Researcher: The target is a chemotaxis phosphatase CheX-like domain-containing protein from Actinomycetota, possibly just one domain of it, and the binder is a nanobody.

Target sequence: MRTGALRPEEGQMQTGELTYGAAPEMVAELVSLAWSTFVGSEIGRVDDEVATTDVMCSSISIHGPWSATLLLYCQQQVATASTASVLGMDPAEVEQGDVRDIMGELANIIGGNLKGAVSDDNAAWKLSLPVVSDGMQTVPGSKLTTQLAFIGPWGLIGCQIREHE

Starting nanobody: QVQLQESGGGLVQPGGSLRLSCAASGTFFNLANMGWYRQAPGKERELVASIVIDKHKKYAESVEGRFTISRDNVKNTLYLQMNSLKPEDTAMYYCRDEMSKSWGQGTQVTVSS

Co-folded model of the target and the binder:
């Protein structure tokens, strides 16, 4: 419990309940914003399950009083088409190296914005480099706390938040 | 909100070189898609060069082979190296963060003898 009025940070509230974290709605907005501003396409939140087979996955971790890994995944065709849109290329000309670069940068954009939204000046916060894989990643010792799905012009996109123990 | 400030403009003779810099400061999360634009008197502002990440670069036909866009991720600084300058390169040069649609204030480049 707060013992008296402390100077609050703008956009944040301190409590005695140890409460840093990410609301699913905020995460969904950040994913949608990344697609609209970086990829140039709109995506909408859906309740569908997103396949975890035959996917490209990128992840990025936030470290601080709240530590978590954000995972972004979609099937190869969605990753390729999104990459083509970013680069202004024909999808047939997109190379796998380009796809990995753009998937990694999407994780970096979303993770950086998430870090900005959850952090305050009262603690040290760090953002990892993104990790890109062919296939879904695991995060040992973590708990799935958010699972989101989106539909875009090329297919489904999944996003998870896994909090570290 | 990102704030962008250009520098490095000036007066140069035809055939000369300049390097423009664009320093990013303020509140920002990512500068993944950046561009250099220019505007000559009486003309519309035009894209000169763009860069996605630090790899995927594009140039206006009029400057290809002479100009090079690059960025320093550590300094959060965008560069435009301009070689073999011509009088028609005379313009106010602006950097832009394409994601936030933020502009710098501009730096003047004048190419004349």
């Amino acid at each position: 419990m707060r013992t008296g009025a402390l100077r609050p940070e703008e956009g944040q509230m301190q409590t005695g309940e140890l409460t840093y974290g990410a609301a699913p709605e905020m995460v969904a907005e950040l994913v949608s914003l990344a697609w609209s501003t970086f990829v140039g396409s709109e995506i909408g939140r859906v309740d569908d399950e997103v396949a975890t087979t035959d996917v490209m996955c990128s992840s990025i971790s936030i470290h601080g009083p709240w530590s978590a890994t954000l995972l972004l995944y979609c099937q190869q065709q969605v990753a390729t088409a999104s990459t083509a849109s970013v680069l202004g290329m024909d999808p047939a000309e997109v190379e796998q190296g380009d796809v990995r670069d753009i998937m990694g940068e999407l994780a970096n954009i979303i993770g950086g914005n998430l870090k900005g939204a959850v952090s305050d000046d009262n603690a040290a916060w760090k953002l990892s480099l993104p990790v890109v894989s062919d296939g879904m990643q695991t995060v040992p010792g973590s708990k799935l706390t958010t699972q989101l799905a989106f539909i875009g012009p090329w297919g489904l996109i999944g996003c998870q938040i896994r909090e570290h123990e | 909100q990102v704030q962008l400030q250009e520098s490095g403009g000036g007066l140069v003779q035809p055939g000369g070189s300049l390097r423009l810099s664009c320093a990013a400061s303020g509140t920002f999360f990512n500068l993944a898609n950046m561009g250099w634009y220019r505007q000559a008197p009486g003309k519309e502002r035009e894209l000169v060069a763009s860069i996605v990440i630090d790899k995927h670069k594009k140039y206006a036909e009029s400057v290809e082979g002479r100009f090079t866009i690059s960025r320093d991720n550590v300094k959060n600084t965008l560069y435009l190296q301009m070689n073999s300058l011509k009088p028609e390169d005379t313009a106010m040069y602006y950097c832009r963060d394409e994601m936030s649609k933020s502009w710098g204030q501009g730096t003047q480049v004048t190419v004349s003898s």

What is the site like?

Modeller: It is mostly helical, with hydrophobic residues such as F38, L87 and I109 alongside the acidic D98, D101 and E105. Numbering runs sequentially along each chain, with no antibody scheme. All structures here are computed, and every verdict on binding comes from rating a predicted interface, not from measurement.

Researcher: The starting design is our baseline. What does N33K do in the nanobody's CDR1, where the asparagine has no steady contact with the target?

Modeller: Computed binding goes up. The lysine packs against target F38 and hydrogen bonds to its backbone, probably because the longer side chain spans a gap that asparagine cannot. N33K joins the baseline.

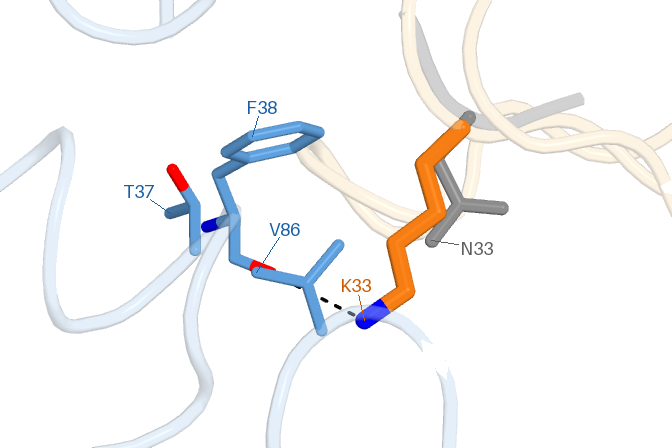
N33K near target T37, F38 and V86, with the old side chain gray, the new one orange and target residues blue, as in all close-ups. Dashes in these pictures mark polar contacts in a single prediction; the text goes by what most predictions agree on, which may be fewer bonds.

Researcher: Next door, A32 rests against target F38 and E105. What about A32P?

Modeller: It is predicted to be neutral, so alanine stays. Proline keeps those contacts and adds target I109, while binder N30 loses its packing on I109. The compact ring seems to fit, but may simply trade one contact for another.

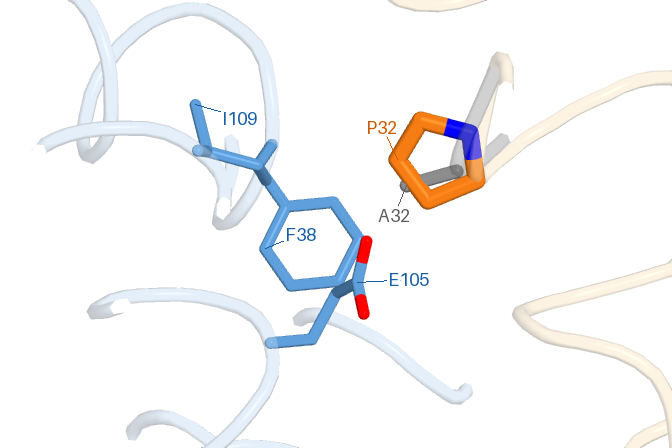
A32P with target F38, E105 and I109.

Researcher: T27, also in CDR1, has no consistent partner on the target. How does T27Q fare?

Modeller: Computed binding holds level, and the baseline stands. Glutamine finds no steady partner either, which suggests this position lies outside the interface. Elsewhere, binder H56 loses a hydrogen bond to target D98, at no evident cost.

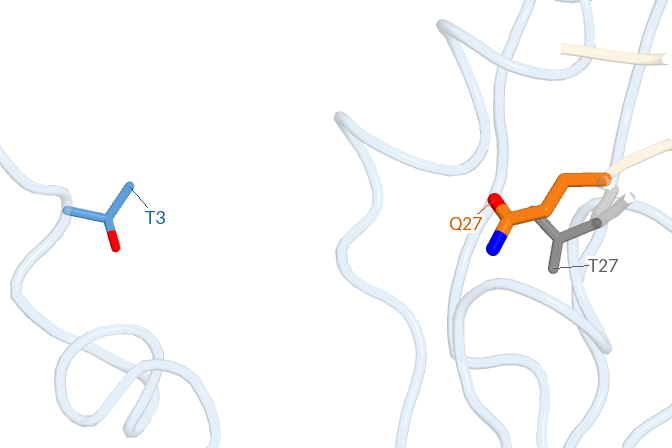
T27Q with target T3.

Researcher: Back at A32, against target F38 and E105, what happens with A32Y?

Modeller: Computed binding goes down sharply, and we keep alanine. The complex can no longer be placed with confidence, so there are no new contacts to interpret. A large aromatic ring probably cannot fit where a methyl group sits.

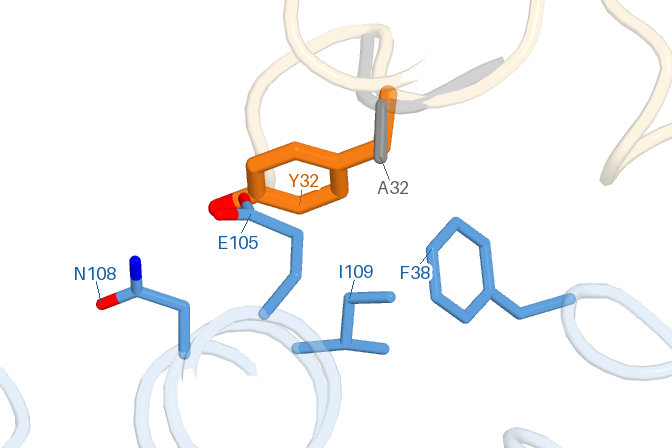
A32Y with target F38, E105, N108 and I109.

Researcher: In CDR2, I53 lies against target D101 and E105. And with I53V?

Modeller: That is predicted to be deleterious and is not kept. Valine still touches E105 but not D101, and binder H56 loses its hydrogen bond to target D98. Even acidic residues offer carbon atoms to pack against, and isoleucine's extra carbon apparently helps it reach them.

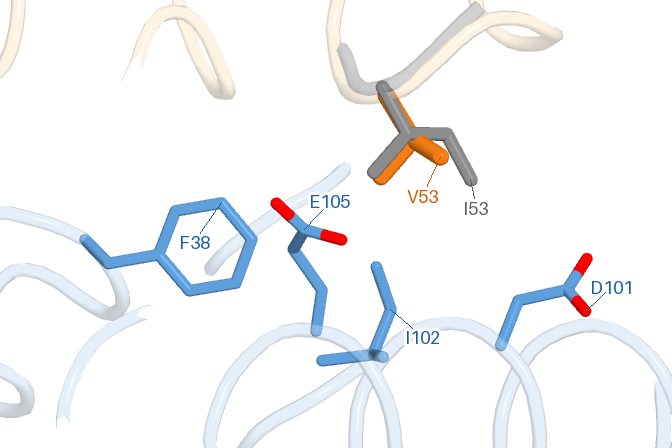
I53V with target F38, D101, I102 and E105.

Researcher: What about I53L, replacing that same isoleucine on D101 and E105?

Modeller: The mutation is predicted to be strongly deleterious, with no reliable binding arrangement emerging. Leucine has isoleucine's size but branches farther from the backbone. Taken with valine, this suggests that both length and shape matter, so I53 remains.

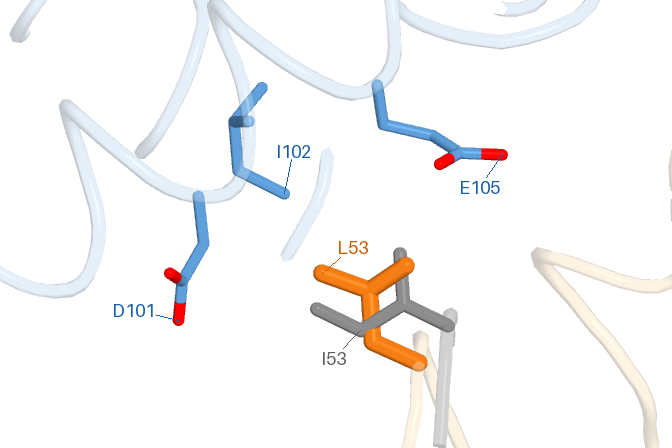
I53L with target D101, I102 and E105.

Researcher: N30 in CDR1 packs against target I109. What does N30G do?

Modeller: Computed binding goes down, so N30 stays. Glycine makes no lasting contact. The lost packing is a likely cause, and glycine's flexibility may also loosen the loop.

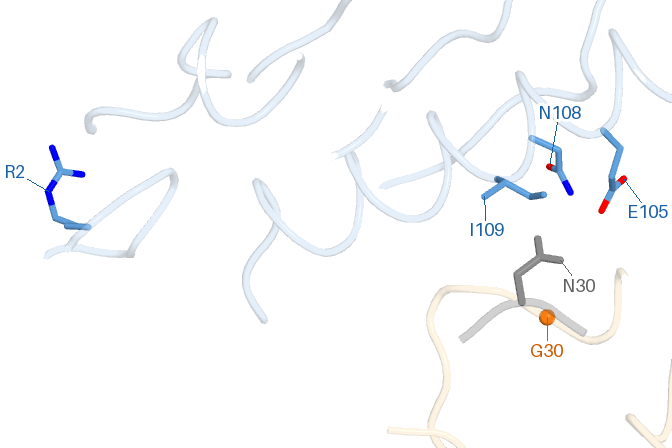
N30G with target R2, E105, N108 and I109.

Researcher: F28, in the same loop, only grazes target N113. How does F28L compare?

Modeller: It is predicted to be neutral and is not carried forward. Leucine sits more fully against N113, but a hydrophobic side chain may gain little from touching a polar one at the edge of the site.

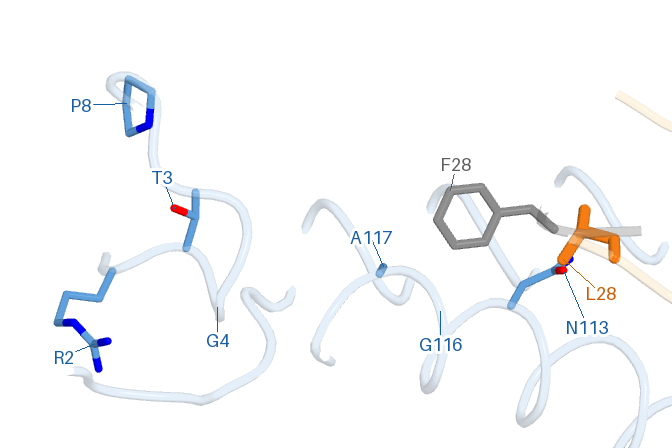
F28L with target R2, T3, G4, P8, N113, G116 and A117.

Researcher: In CDR3, M99 covers target T37, F38 and I109. What follows from M99G?

Modeller: Computed binding is about the same, and methionine stays. Glycine hardly reaches T37, and the nanobody shifts position. Binder F28 now packs against target L30, L33 and T37. Meanwhile binder K33 loses its hydrogen bond to the F38 backbone, and binder V52 leaves target F38 and L87. The new packing may offset the losses, so this does not show that M99 is idle in the baseline.

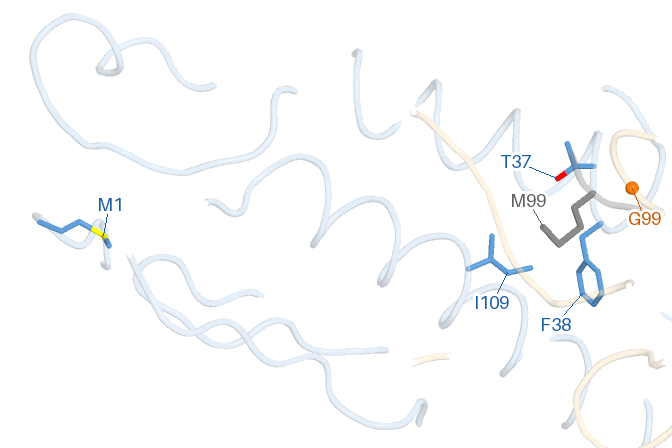
M99G with target M1, T37, F38 and I109.

Researcher: H56 in CDR2 touches target L87 and hydrogen bonds to D98. What about H56Y?

Modeller: Computed binding goes up substantially. Tyrosine packs against target L87, D98 and D101, and hydrogen bonds to both aspartates. It probably suits this mixed surface because its ring can lie on the leucine while its hydroxyl reaches the acidic groups. The baseline is now N33K/H56Y.

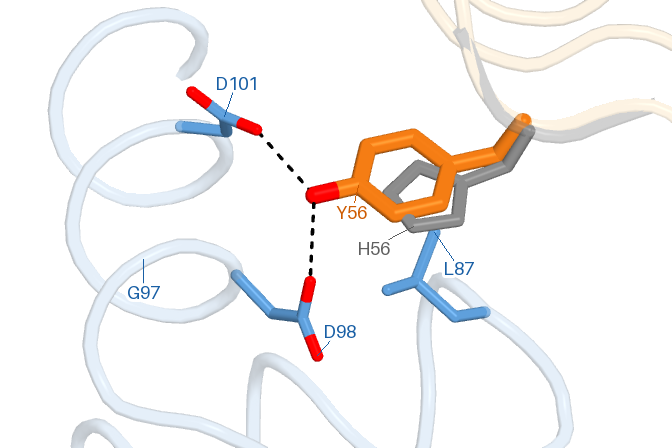
H56Y with target L87, G97, D98 and D101.

Researcher: V52, also in CDR2, sits against target F38 and L87. How does V52I do?

Modeller: The mutation is predicted to be neutral, leaving the baseline as it is. Isoleucine keeps both contacts and adds target V86. There seems to be room for an extra carbon, though valine may already provide the useful packing.

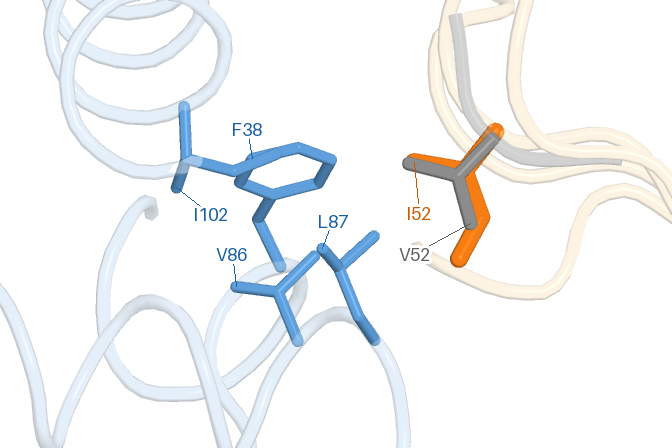
V52I with target F38, V86, L87 and I102.

Researcher: In this baseline, binder F28 rests on target G116. What does F28P do?

Modeller: Computed binding hardly moves, and phenylalanine stays. Proline gives up G116 and just brushes target N113, so the aromatic ring's contact appears to contribute little.

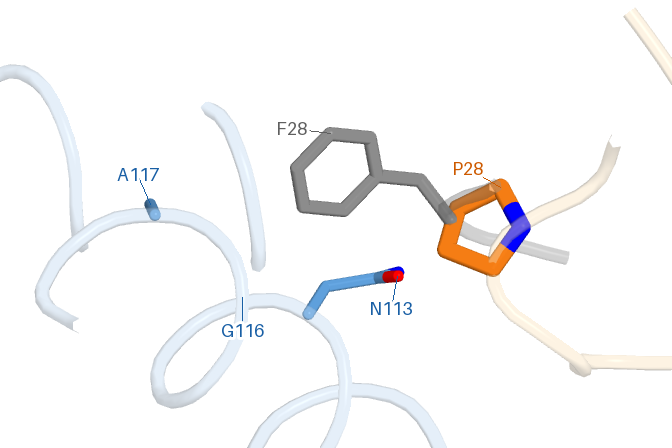
F28P with target N113, G116 and A117.

Researcher: Its neighbour F29 touches target G112, N113 and G116 in the starting design, but has no steady contact in this baseline. What about F29Y?

Modeller: It is predicted to be deleterious, and we drop it. Tyrosine packs against target G112, and binder N30 gains a hydrogen bond to target E105. Those added contacts do not explain the decline.

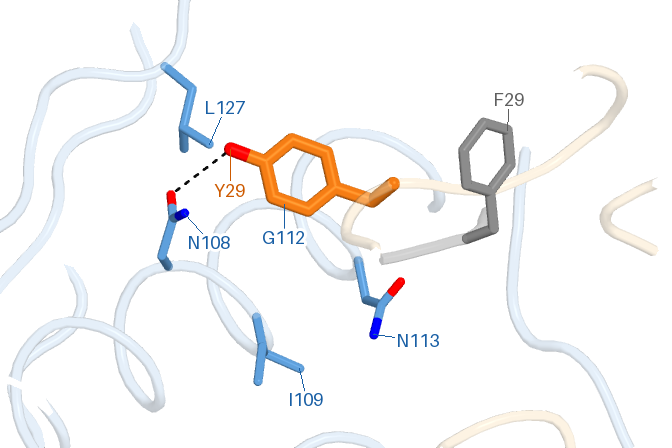
F29Y with target N108, I109, G112, N113 and L127.

Researcher: E98 in the nanobody's CDR3 makes only glancing contact with target T37. How does the charge reversal E98R fare?

Modeller: Computed binding goes down, so glutamate remains. Arginine has no steady partner on the target, and the contacts offer little explanation. One possibility is that E98 helps hold the nanobody's own loops in shape.

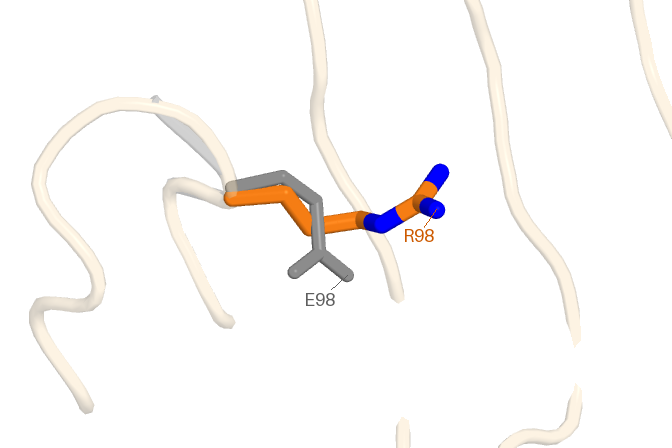
E98R, with no target residue close enough to be drawn.

Researcher: Binder A32 now touches target F38, E105 and I109. What happens with A32N?

Modeller: This design's computed binding goes down steeply, and the mutation is discarded. Asparagine packs against E105 and hydrogen bonds to it, but loses F38 and I109. A polar amide probably fits poorly beside those hydrophobic residues, and the hydrogen bond does not appear to compensate.

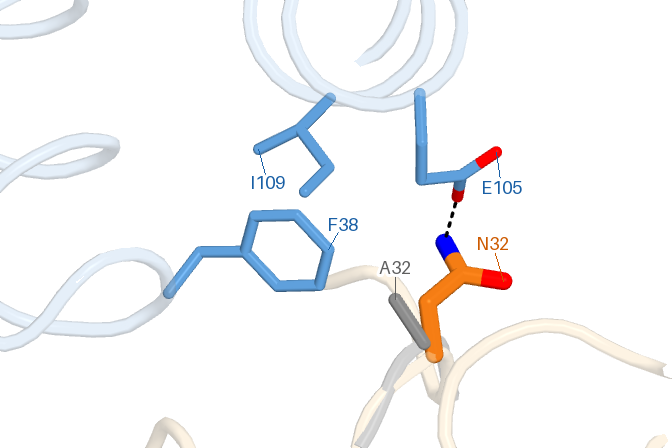
A32N with target F38, E105 and I109.

Researcher: And A32V, in place of the same alanine among F38, E105 and I109?

Modeller: It is predicted to be highly deleterious, so we keep A32. Valine retains F38 and E105 but loses I109. Since proline is tolerated on the earlier baseline, size alone is an unlikely explanation. The space may accept a ring tied back to the backbone but not a side chain that projects or branches outward.

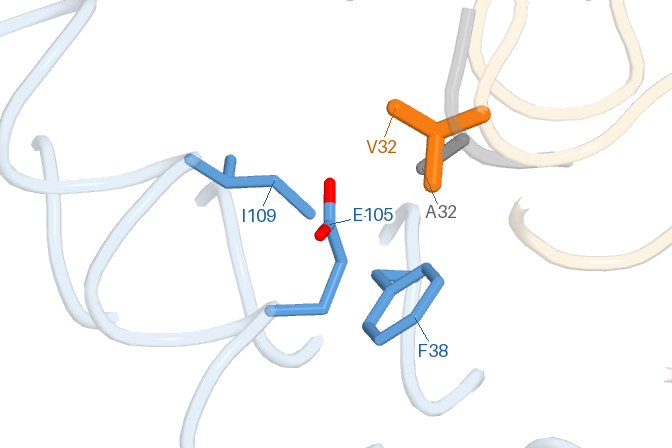
A32V with target F38, E105 and I109.

Researcher: Returning to binder V52, against target F38 and L87, what does V52Y do?

Modeller: Computed binding goes down by a wide margin, and the prediction yields no trustworthy placement of the nanobody. A spot that accommodates valine or isoleucine is probably too cramped for tyrosine. Valine stays.

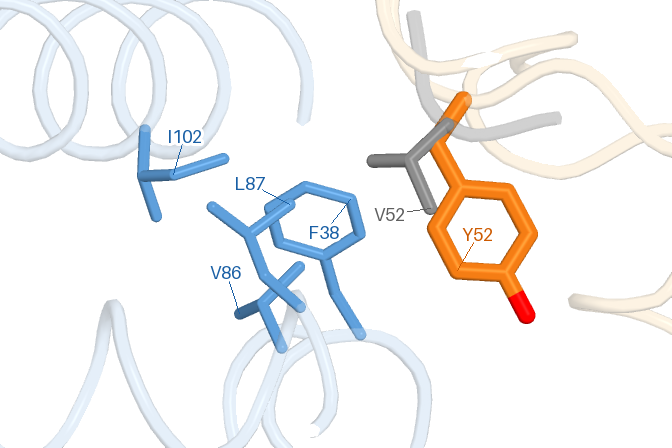
V52Y with target F38, V86, L87 and I102.

Researcher: What about F28L on the present baseline, where the phenylalanine lies on target G116?

Modeller: Again it is predicted to be neutral and is not kept. Leucine makes only faint contact with target N113. With phenylalanine, leucine and proline faring alike, this position seems peripheral.

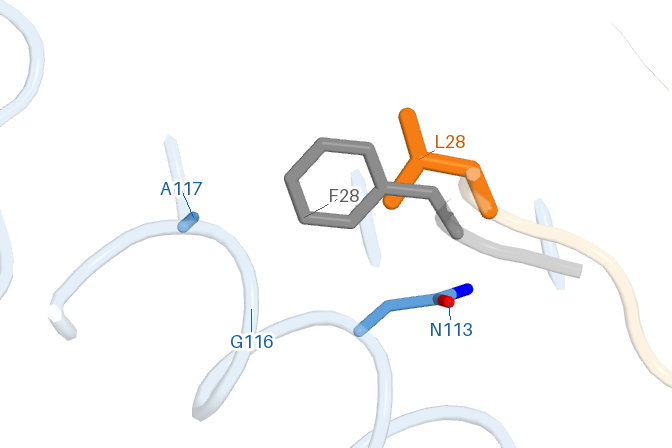
F28L with target N113, G116 and A117.

Researcher: Which design is best overall?

Modeller: N33K/H56Y. Its computed binding is far above that of the start, though the predicted interface is only moderately confident and real binding is unknown.

Final nanobody: QVQLQESGGGLVQPGGSLRLSCAASGTFFNLAKMGWYRQAPGKERELVASIVIDKYKKYAESVEGRFTISRDNVKNTLYLQMNSLKPEDTAMYYCRDEMSKSWGQGTQVTVSS

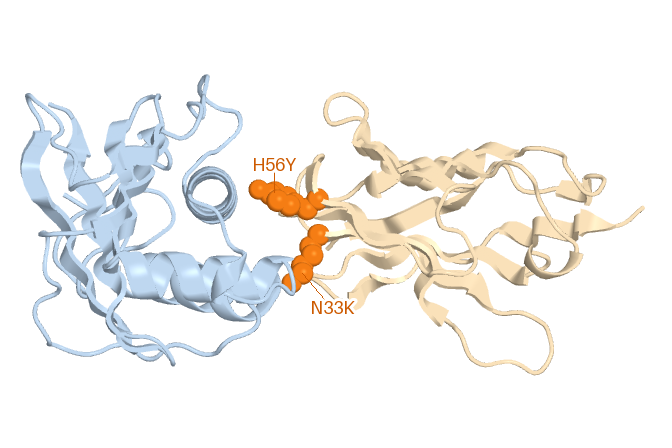
The whole final complex, with the target pale blue, the nanobody pale orange and the side chains changed by N33K/H56Y as orange spheres.

Researcher: So what does this target want from a binder?

Modeller: The predictions favor close-fitting hydrophobic side chains around target F38, L87 and I109, with hydrogen bond donors that reach nearby backbone and acidic groups. In CDR1, that means alanine at 32, with proline tolerated, lysine at 33 to reach the F38 backbone, and asparagine rather than glycine at 30. In CDR2, they favor valine or isoleucine at 52, isoleucine at 53, and tyrosine at 56 to span target L87, D98 and D101.

Binder K55 forms a salt bridge with target D101, and binder K58 hydrogen bonds to the backbone of target L87 and G88, though no mutation tests either. Binder M99 covers target T37, F38 and I109, and swapping it for glycine shifts the modelled pose. Binder positions 27 and 28 look permissive.

The predictions argue against tyrosine, asparagine or valine at binder position 32, tyrosine at 29 or 52, valine or leucine at 53, and arginine at 98. An added contact is not enough by itself, and at the snug positions the favored side chain is one whose shape matches the space.